A proline stands in a loop of the target, a bacterial VOC domain-containing protein, beside a stretch of strands bearing histidines and tryptophans. A helical minibinder of 90 residues is modelled across this site.

Target sequence: MEREETERVNITRINHAAVNVLGKVEEAHDFYTKLLGLPQVPIQLPGQPPVMESDIGFWVEQHGVQLHVIGREPMGGTPDPTQTHVSWYVEDIDEVTRKLEAQNIESRVMGEGQARIIWVLDPAGNIVEFQQDPEC

Starting binder: QRRRRRRRRLTSEELNEIQQQLYNFYMYYMPPDGSDAAGITEEDVQNLVDWLKQYGDAVDSDELEDIAEDYAETGDAEQFMQDLSRALFQ

All structures and effects on binding here are computational predictions, not measurements. Mutations are always in the binder, and the residues they contact belong to the target.

## Variant 1

Q: In the binder, Arg86 grazes target Glu112, Phe89 rests on Ala115, and Gln90 hydrogen-bonds to Glu112. Determine whether predicted binding rises after R86P, F89Y and Q90L.

A: No, it falls. Pro86 and Leu90 hold no lasting contact, and Tyr89 only brushes Glu112. The lost contacts may matter, as may proline's tendency to disrupt a helix.

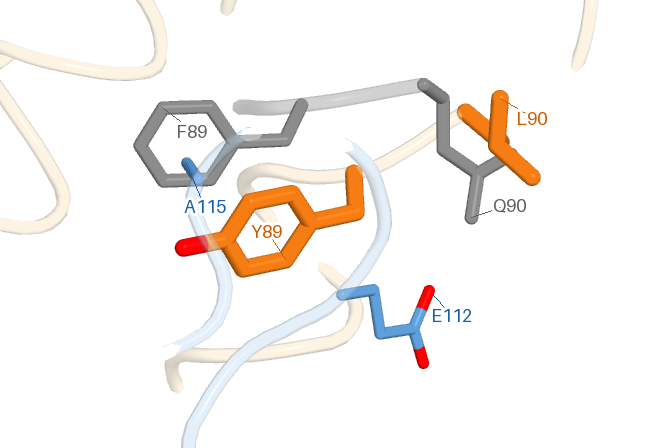
F89Y and Q90L near target Glu112 and Ala115, with old side chains gray, new ones orange and target residues blue. Only one of the repeated predictions is pictured each time, with dashes for its possible hydrogen bonds; some don't hold up in repeat predictions, and the text doesn't count them.

## Variant 2

Q: Binder Tyr23 hydrogen-bonds to target His16 and Glu129 and lies against Met110, Ile117 and Trp119. Binder Met30 bonds to Arg72 through its backbone. Tighter or looser predicted binding after Y23M and M30A?

A: Much looser. Ala30 keeps the backbone bond and meets Met75. Met23 retains the greasy contacts but has no hydroxyl for His16 and Glu129, the likely cost. Binder Tyr28 also loses Val69 and Ile70.

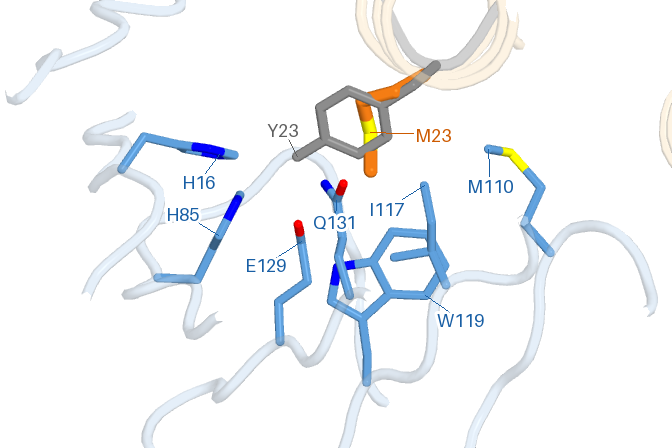
Y23M among target His16, Met110, Ile117, Trp119 and Glu129.

## Variant 3

Q: Near binder Tyr23, Tyr26 covers target Met75 and Met110. Binder Tyr28 contacts Ile43, Ile56 and Ile70 and hydrogen-bonds to Trp59 and the Val69 backbone. Predict the direction in which Y23T, Y26V and Y28D shift affinity.

A: Downward; affinity likely drops sharply. No reliable bound arrangement emerges. Removing three rings and putting a charge among isoleucines probably strips the interface's core.

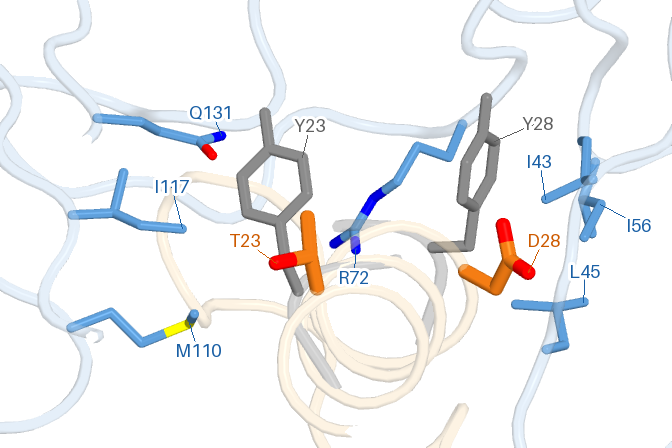
Y23T and Y28D, drawn on the earlier design's pose, with target Ile43, Ile56, Met110 and Ile117.

## Variant 4

Q: Binder Trp51 lies against target Pro46 and Gly47, and Gln90 bonds to Glu112. Determine whether predicted binding rises after W51L and Q90L.

A: No, it falls steeply, and the binder's placement becomes uncertain. Q90L was part of a milder loss in variant 1, so suspicion falls on W51L. A broad ring may cover proline better than leucine can.

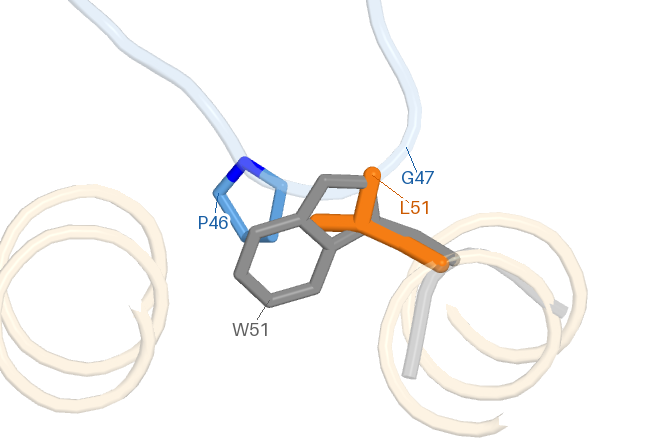
W51L, drawn on the earlier design's pose, beside target Pro46 and Gly47.

## Variant 5

Q: Binder Gln19 hydrogen-bonds to the backbone of target Ala115, Phe25 rests on Pro46, and Phe89 on Ala115. Tighter or looser predicted binding after Q19E, F25W and F89L?

A: Far looser, with no trustworthy complex. Glutamate lacks glutamine's side-chain hydrogen-bond donor, and both nonpolar contacts change shape, so any of these could contribute.

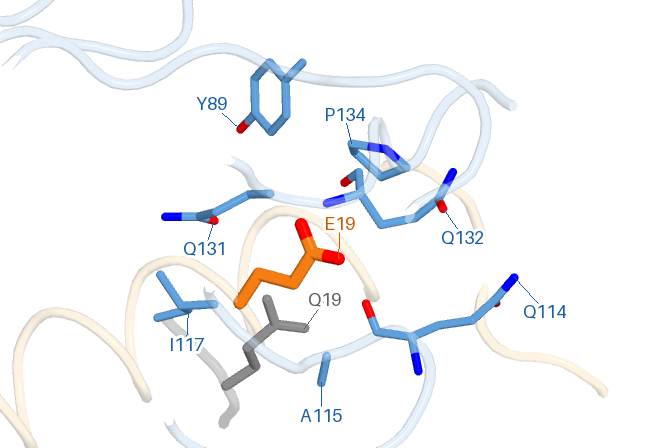
Q19E near target Gln114, Ala115, Ile117 and Gln131.

## Variant 6

Q: Binder Met27 sits against target Pro81 and Thr82, its backbone bonded to Arg72, while Trp51 covers Pro46 and Gly47. Predict the direction in which M27F and W51F shift affinity.

A: Downward; a large drop is expected. The binder finds no convincing position. A rigid ring may crowd position 27, or phenylalanine may be too small at 51.

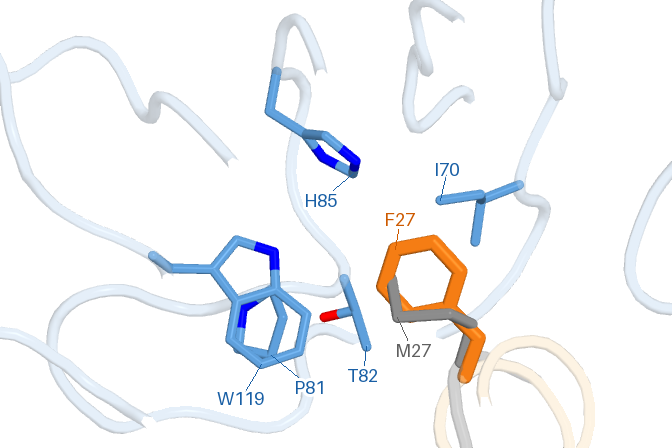
M27F among target Ile70, Pro81, Thr82, His85 and Trp119.

## Variant 7

Q: Binder Tyr28 bonds to target Trp59 and Val69, Pro31 skims Arg72 and Met75, and Arg86 skims Glu112. Determine whether predicted binding rises after Y28F, P31R and R86L.

A: No, it falls a long way, leaving the docking unresolved. Phenylalanine lacks the hydroxyl behind Tyr28's bonds, a plausible cause, though arginine near target Arg72 could also hurt.

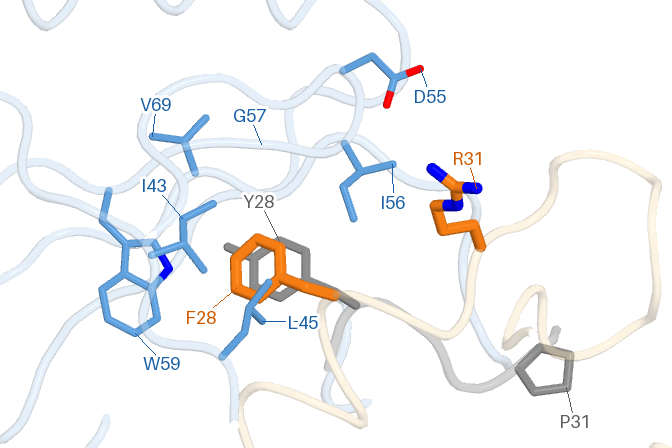
Y28F and P31R with target Ile43, Ile56, Trp59 and Val69.

## Variant 8

Q: Binder Tyr23 bonds to target His16 and Glu129, and Phe25 leans on Pro46. Tighter or looser predicted binding after Y23W and F25L?

A: Considerably looser. Leu25 still meets Pro46, and Trp23 touches Pro81, Met110, Ile117 and Trp119, but the hydrogen bonds are gone. Aromatic bulk apparently cannot replace a well-placed hydroxyl.

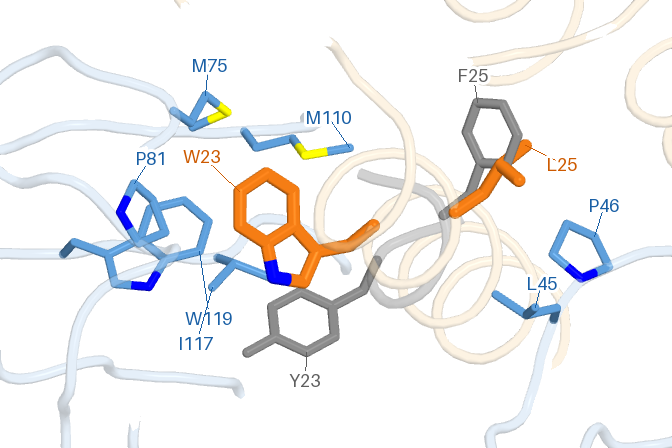
Y23W and F25L with target Pro46, Pro81, Met110, Ile117 and Trp119.

## Variant 9

Q: Binder Gln21, Phe25 and Leu48 all touch target Pro46, and Gln21 also reaches Gln44. Predict the direction in which Q21N, F25D and L48F shift affinity.

A: Downward; affinity likely drops heavily. The modelled complex is unreliable. Aspartate is a poor partner for proline's nonpolar ring, though all three mutations reshape this patch.

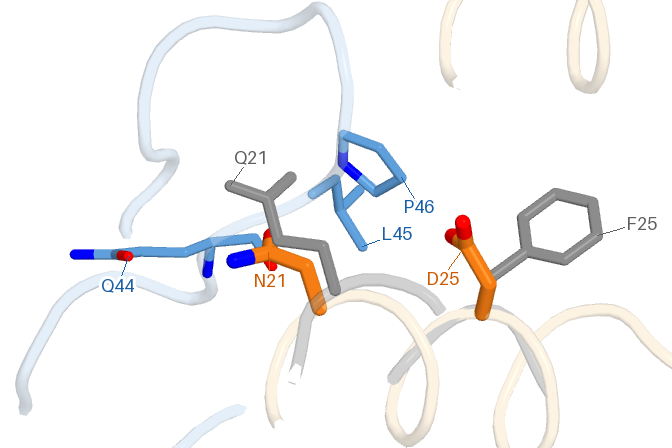
Q21N and F25D beside target Gln44, Leu45 and Pro46.

## Variant 10

Q: Binder Tyr23 spans target His16, Glu129 and their nonpolar neighbours, while Asn47 hardly reaches Gly47. Determine whether predicted binding rises after Y23N and N47L.

A: No, it falls markedly. Leu47 makes only glancing contacts, Asn23 keeps just Ile117, and binder Met27 loses its bond to Arg72. Asparagine is polar but seems too short to reach tyrosine's partners.

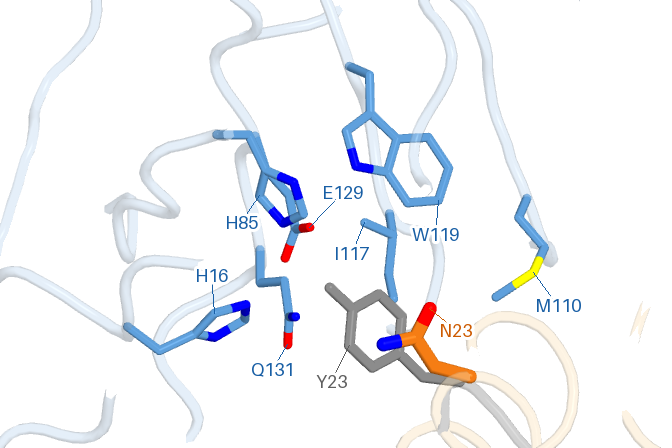
Y23N with target His16, Met110, Ile117 and Glu129.

## Variant 11

Q: Binder Tyr23 bonds to target His16 and Glu129, and Met30's backbone to Arg72. Tighter or looser predicted binding after Y23G and M30I?

A: Much looser. Ile30 keeps the bond and adds Met75, but Gly23 scarcely touches Met110 and Ile117. Binder Tyr26 and Met27 gain contacts, evidently too little to offset the missing side chain.

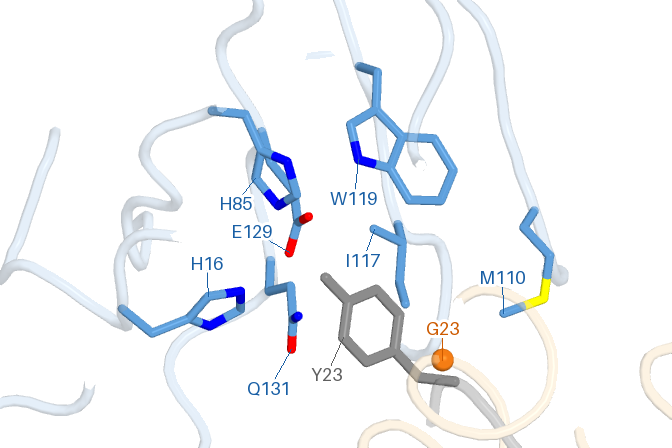
Y23G with target His16, Met110, Ile117, Trp119 and Glu129.

## Variant 12

Q: Binder Gln19 bonds to target Ala115, and Tyr28 reaches past isoleucines to Trp59 and Val69. Predict the direction in which Q19V and Y28V shift affinity.

A: Downward; the predicted drop is large. Val19 touches Ala115 and Ile117, and Val28 only Leu45. Both positions lose their hydrogen bonds, and valine probably leaves tyrosine's pocket unfilled.

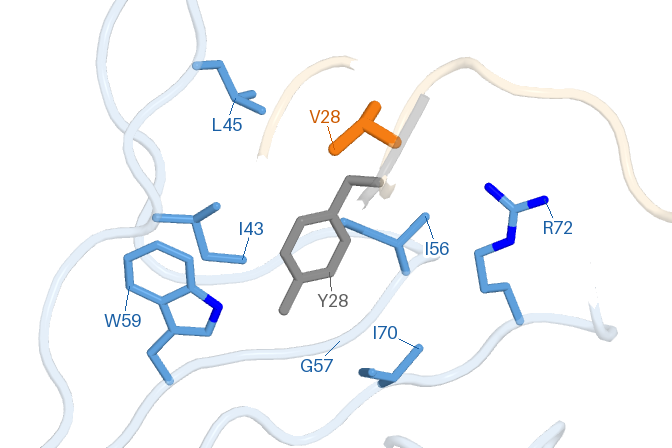
Y28V with target Ile43, Leu45, Ile56, Trp59 and Ile70.

## Variant 13

Q: Binder Gln19 bonds to target Ala115, and Met27 contacts Pro81 and Thr82. Determine whether predicted binding rises after Q19H and M27I.

A: Yes, it rises, and both mutations enter the running best. His19 preserves the bond and adds Ile117. Ile27 trades Thr82 for Ile70, while binder Tyr26 gains Pro81 and Trp119. Extra nonpolar contact with hydrogen bonds intact is the likely benefit.

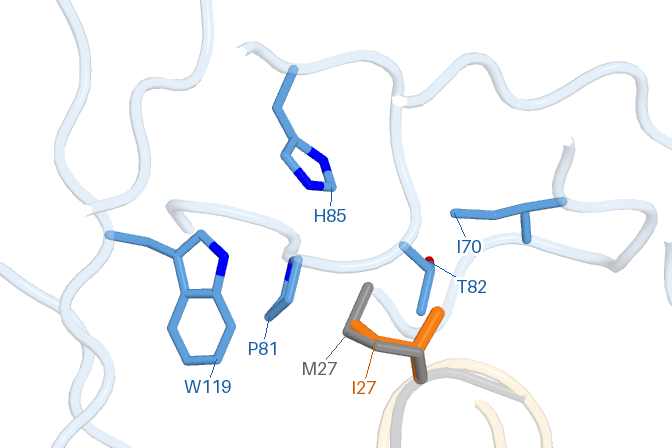
M27I among target Ile70, Pro81, Thr82, His85 and Trp119.

## Variant 14

Q: In the running best, Glu78 grazes target Arg108, and Arg86 now forms a salt bridge with Glu112. Tighter or looser predicted binding after E78R and R86W?

A: Looser. Arg78 brings a positive charge close to Arg108, and Trp86 merely brushes Glu112. Both mutations spoil a charge match, which probably explains the loss.

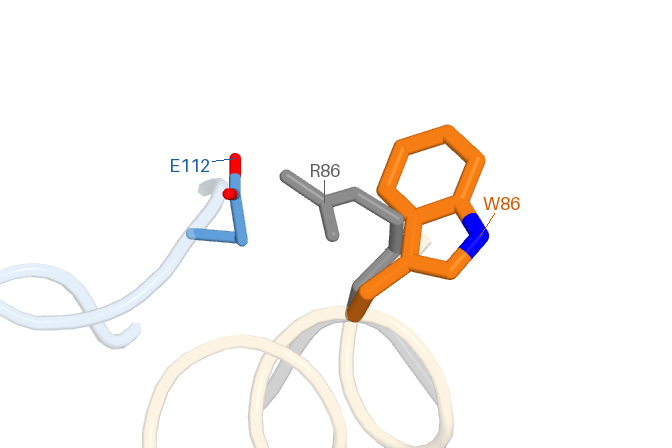
R86W beside target Glu112.

## Variant 15

Q: Binder Glu78 lies at the fringe of target Arg108, and Gln90 now has no stable partner. Predict the direction in which E78W and Q90A shift affinity.

A: Downward; affinity likely drops substantially. Trp78 settles on Met75, Ala90 stays free, and binder Asn24 loses Ile43. Removing the acid near Arg108 may contribute, but the contacts do not explain so large a loss.

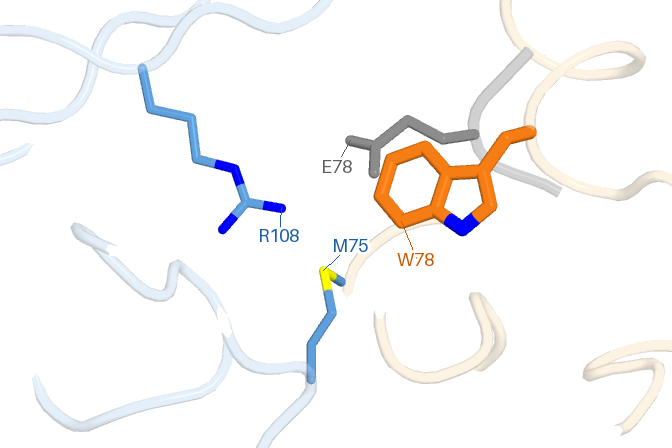
E78W with target Met75 and Arg108.

## Variant 16

Q: Binder Tyr29 contacts target Leu45 and Ile56, while Ser85 touches Gly111 and bonds to the Glu112 backbone. Determine whether predicted binding rises after Y29M and S85F.

A: Yes, it rises, and the running best takes both. Met29 makes only faint contacts, whereas Phe85 spreads over Met110, Gly111, Ala115 and Ile117. Covering that nonpolar patch plausibly outweighs serine's lost bond. Binder Tyr26 and Gln82 also gain bonds, to Arg108 and Gly111 respectively.

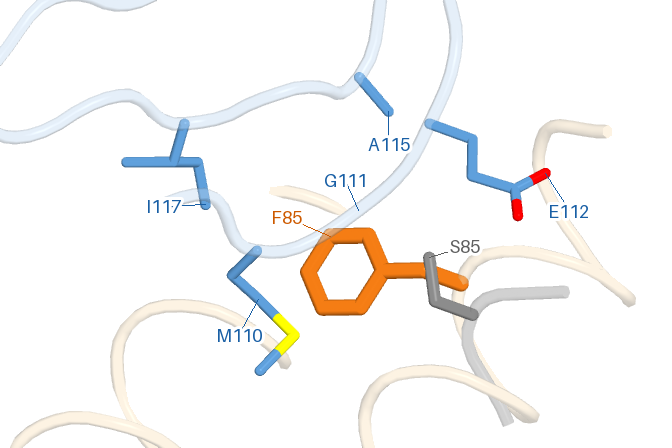
S85F with target Met110, Gly111, Glu112, Ala115 and Ile117.

## Variant 17

Q: Binder Ser12 has no regular target contact, and Gln21 lies along Gln44 and Pro46. Tighter or looser predicted binding after S12R and Q21M?

A: Neither, really, so the running best stands. Arg12 just reaches Pro134 and Met21 adds Leu45, while binder Trp51 loses Gly47. These small changes may cancel.

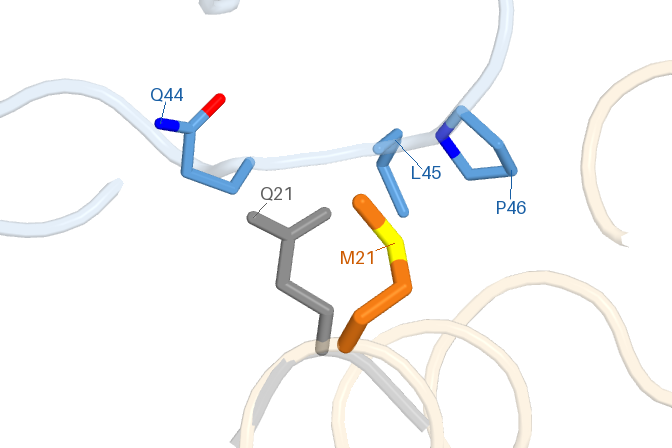
Q21M along target Gln44, Leu45 and Pro46.

## Variant 18

Q: Binder Gln21 contacts target Gln44 and Pro46, Pro31 skims Arg72 and Met75, and Phe85 covers the Met110 patch. Predict the direction in which Q21M, P31I and F85L shift affinity.

A: Downward; a steep drop is expected. Met21 again adds Leu45, but Leu85 loses Ala115 and Ile117. Ile31 only grazes Arg72, and binder Asp33 releases Met75 and Gly76. Since Q21M was tolerated before, the smaller side chain at 85 or the altered loop is likelier responsible.

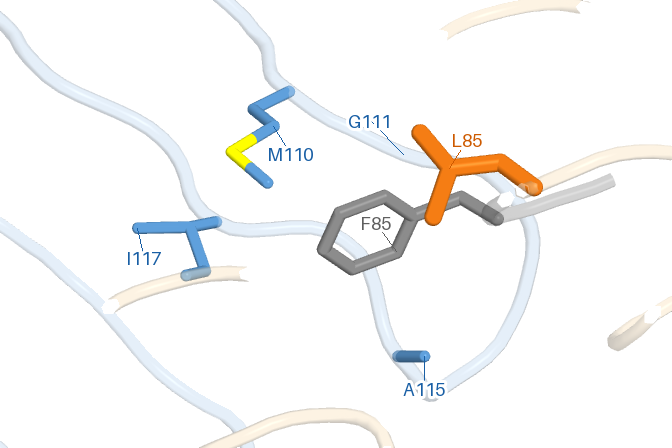
F85L with target Met110, Gly111, Ala115 and Ile117.

## Variant 19

Q: Binder Leu15 has no persistent contact, Gln21 meets target Gln44 and Pro46, and Asp33 touches Gly76 and pairs backbones with Met75. Determine whether predicted binding rises after L15F, Q21M and D33A.

A: Yes, it rises, and all three join the running best. Phe15 reaches Ala115, Met21 adds Leu45, and Ala33 pairs backbones with both Pro74 and Met75. Given variant 17, L15F or D33A may contribute more, though neither is tested alone.

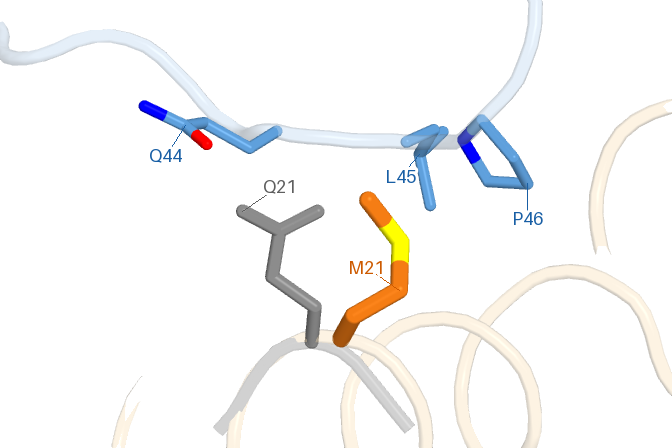
Q21M beside target Gln44, Leu45 and Pro46.

## What the target wants

Variant 19 is the best overall, carrying L15F, Q19H, Q21M, M27I, Y29M, D33A and S85F. Its interface is confidently modelled, and its predicted binding is far better than the starting binder's.

Final binder: QRRRRRRRRLTSEEFNEIHQMLYNFYIYMMPPAGSDAAGITEEDVQNLVDWLKQYGDAVDSDELEDIAEDYAETGDAEQFMQDLFRALFQ

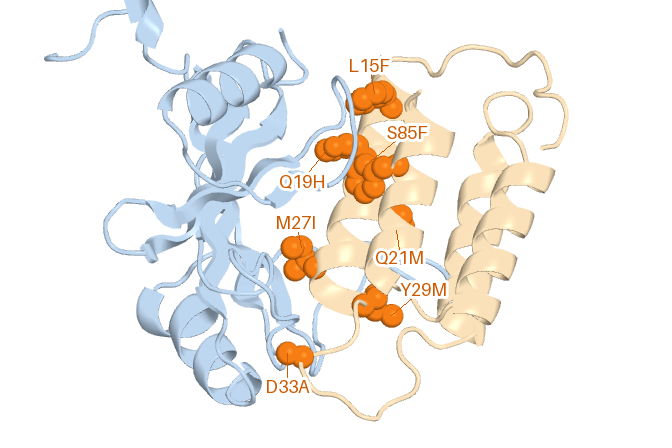
The final complex, with the target pale blue, the binder pale orange and side chains that differ from the start as orange spheres.

The predictions favor tyrosines at binder positions 23 and 28, each pairing a ring against nonpolar residues with a hydroxyl that reaches polar partners: target His16, His85 and Glu129 for the first, Trp59 and the Val69 backbone for the second. Every variant replacing either fares far worse, though always with other mutations present.

Around these anchors, they favor binder Phe25 and Trp51 against target Pro46, a hydrogen-bonding histidine at 19 beside Ala115, isoleucine at 27 by Ile70, and phenylalanine at 85 over Met110 and Ile117. The binder's loop pairs its backbone with target Arg72, Pro74 and Met75, while binder Glu78 and Arg86 complement target Arg108 and Glu112.

The predictions argue against shrinking the large rings, losing the anchoring hydroxyls, placing acids on nonpolar patches, or setting a positive charge beside target Arg108.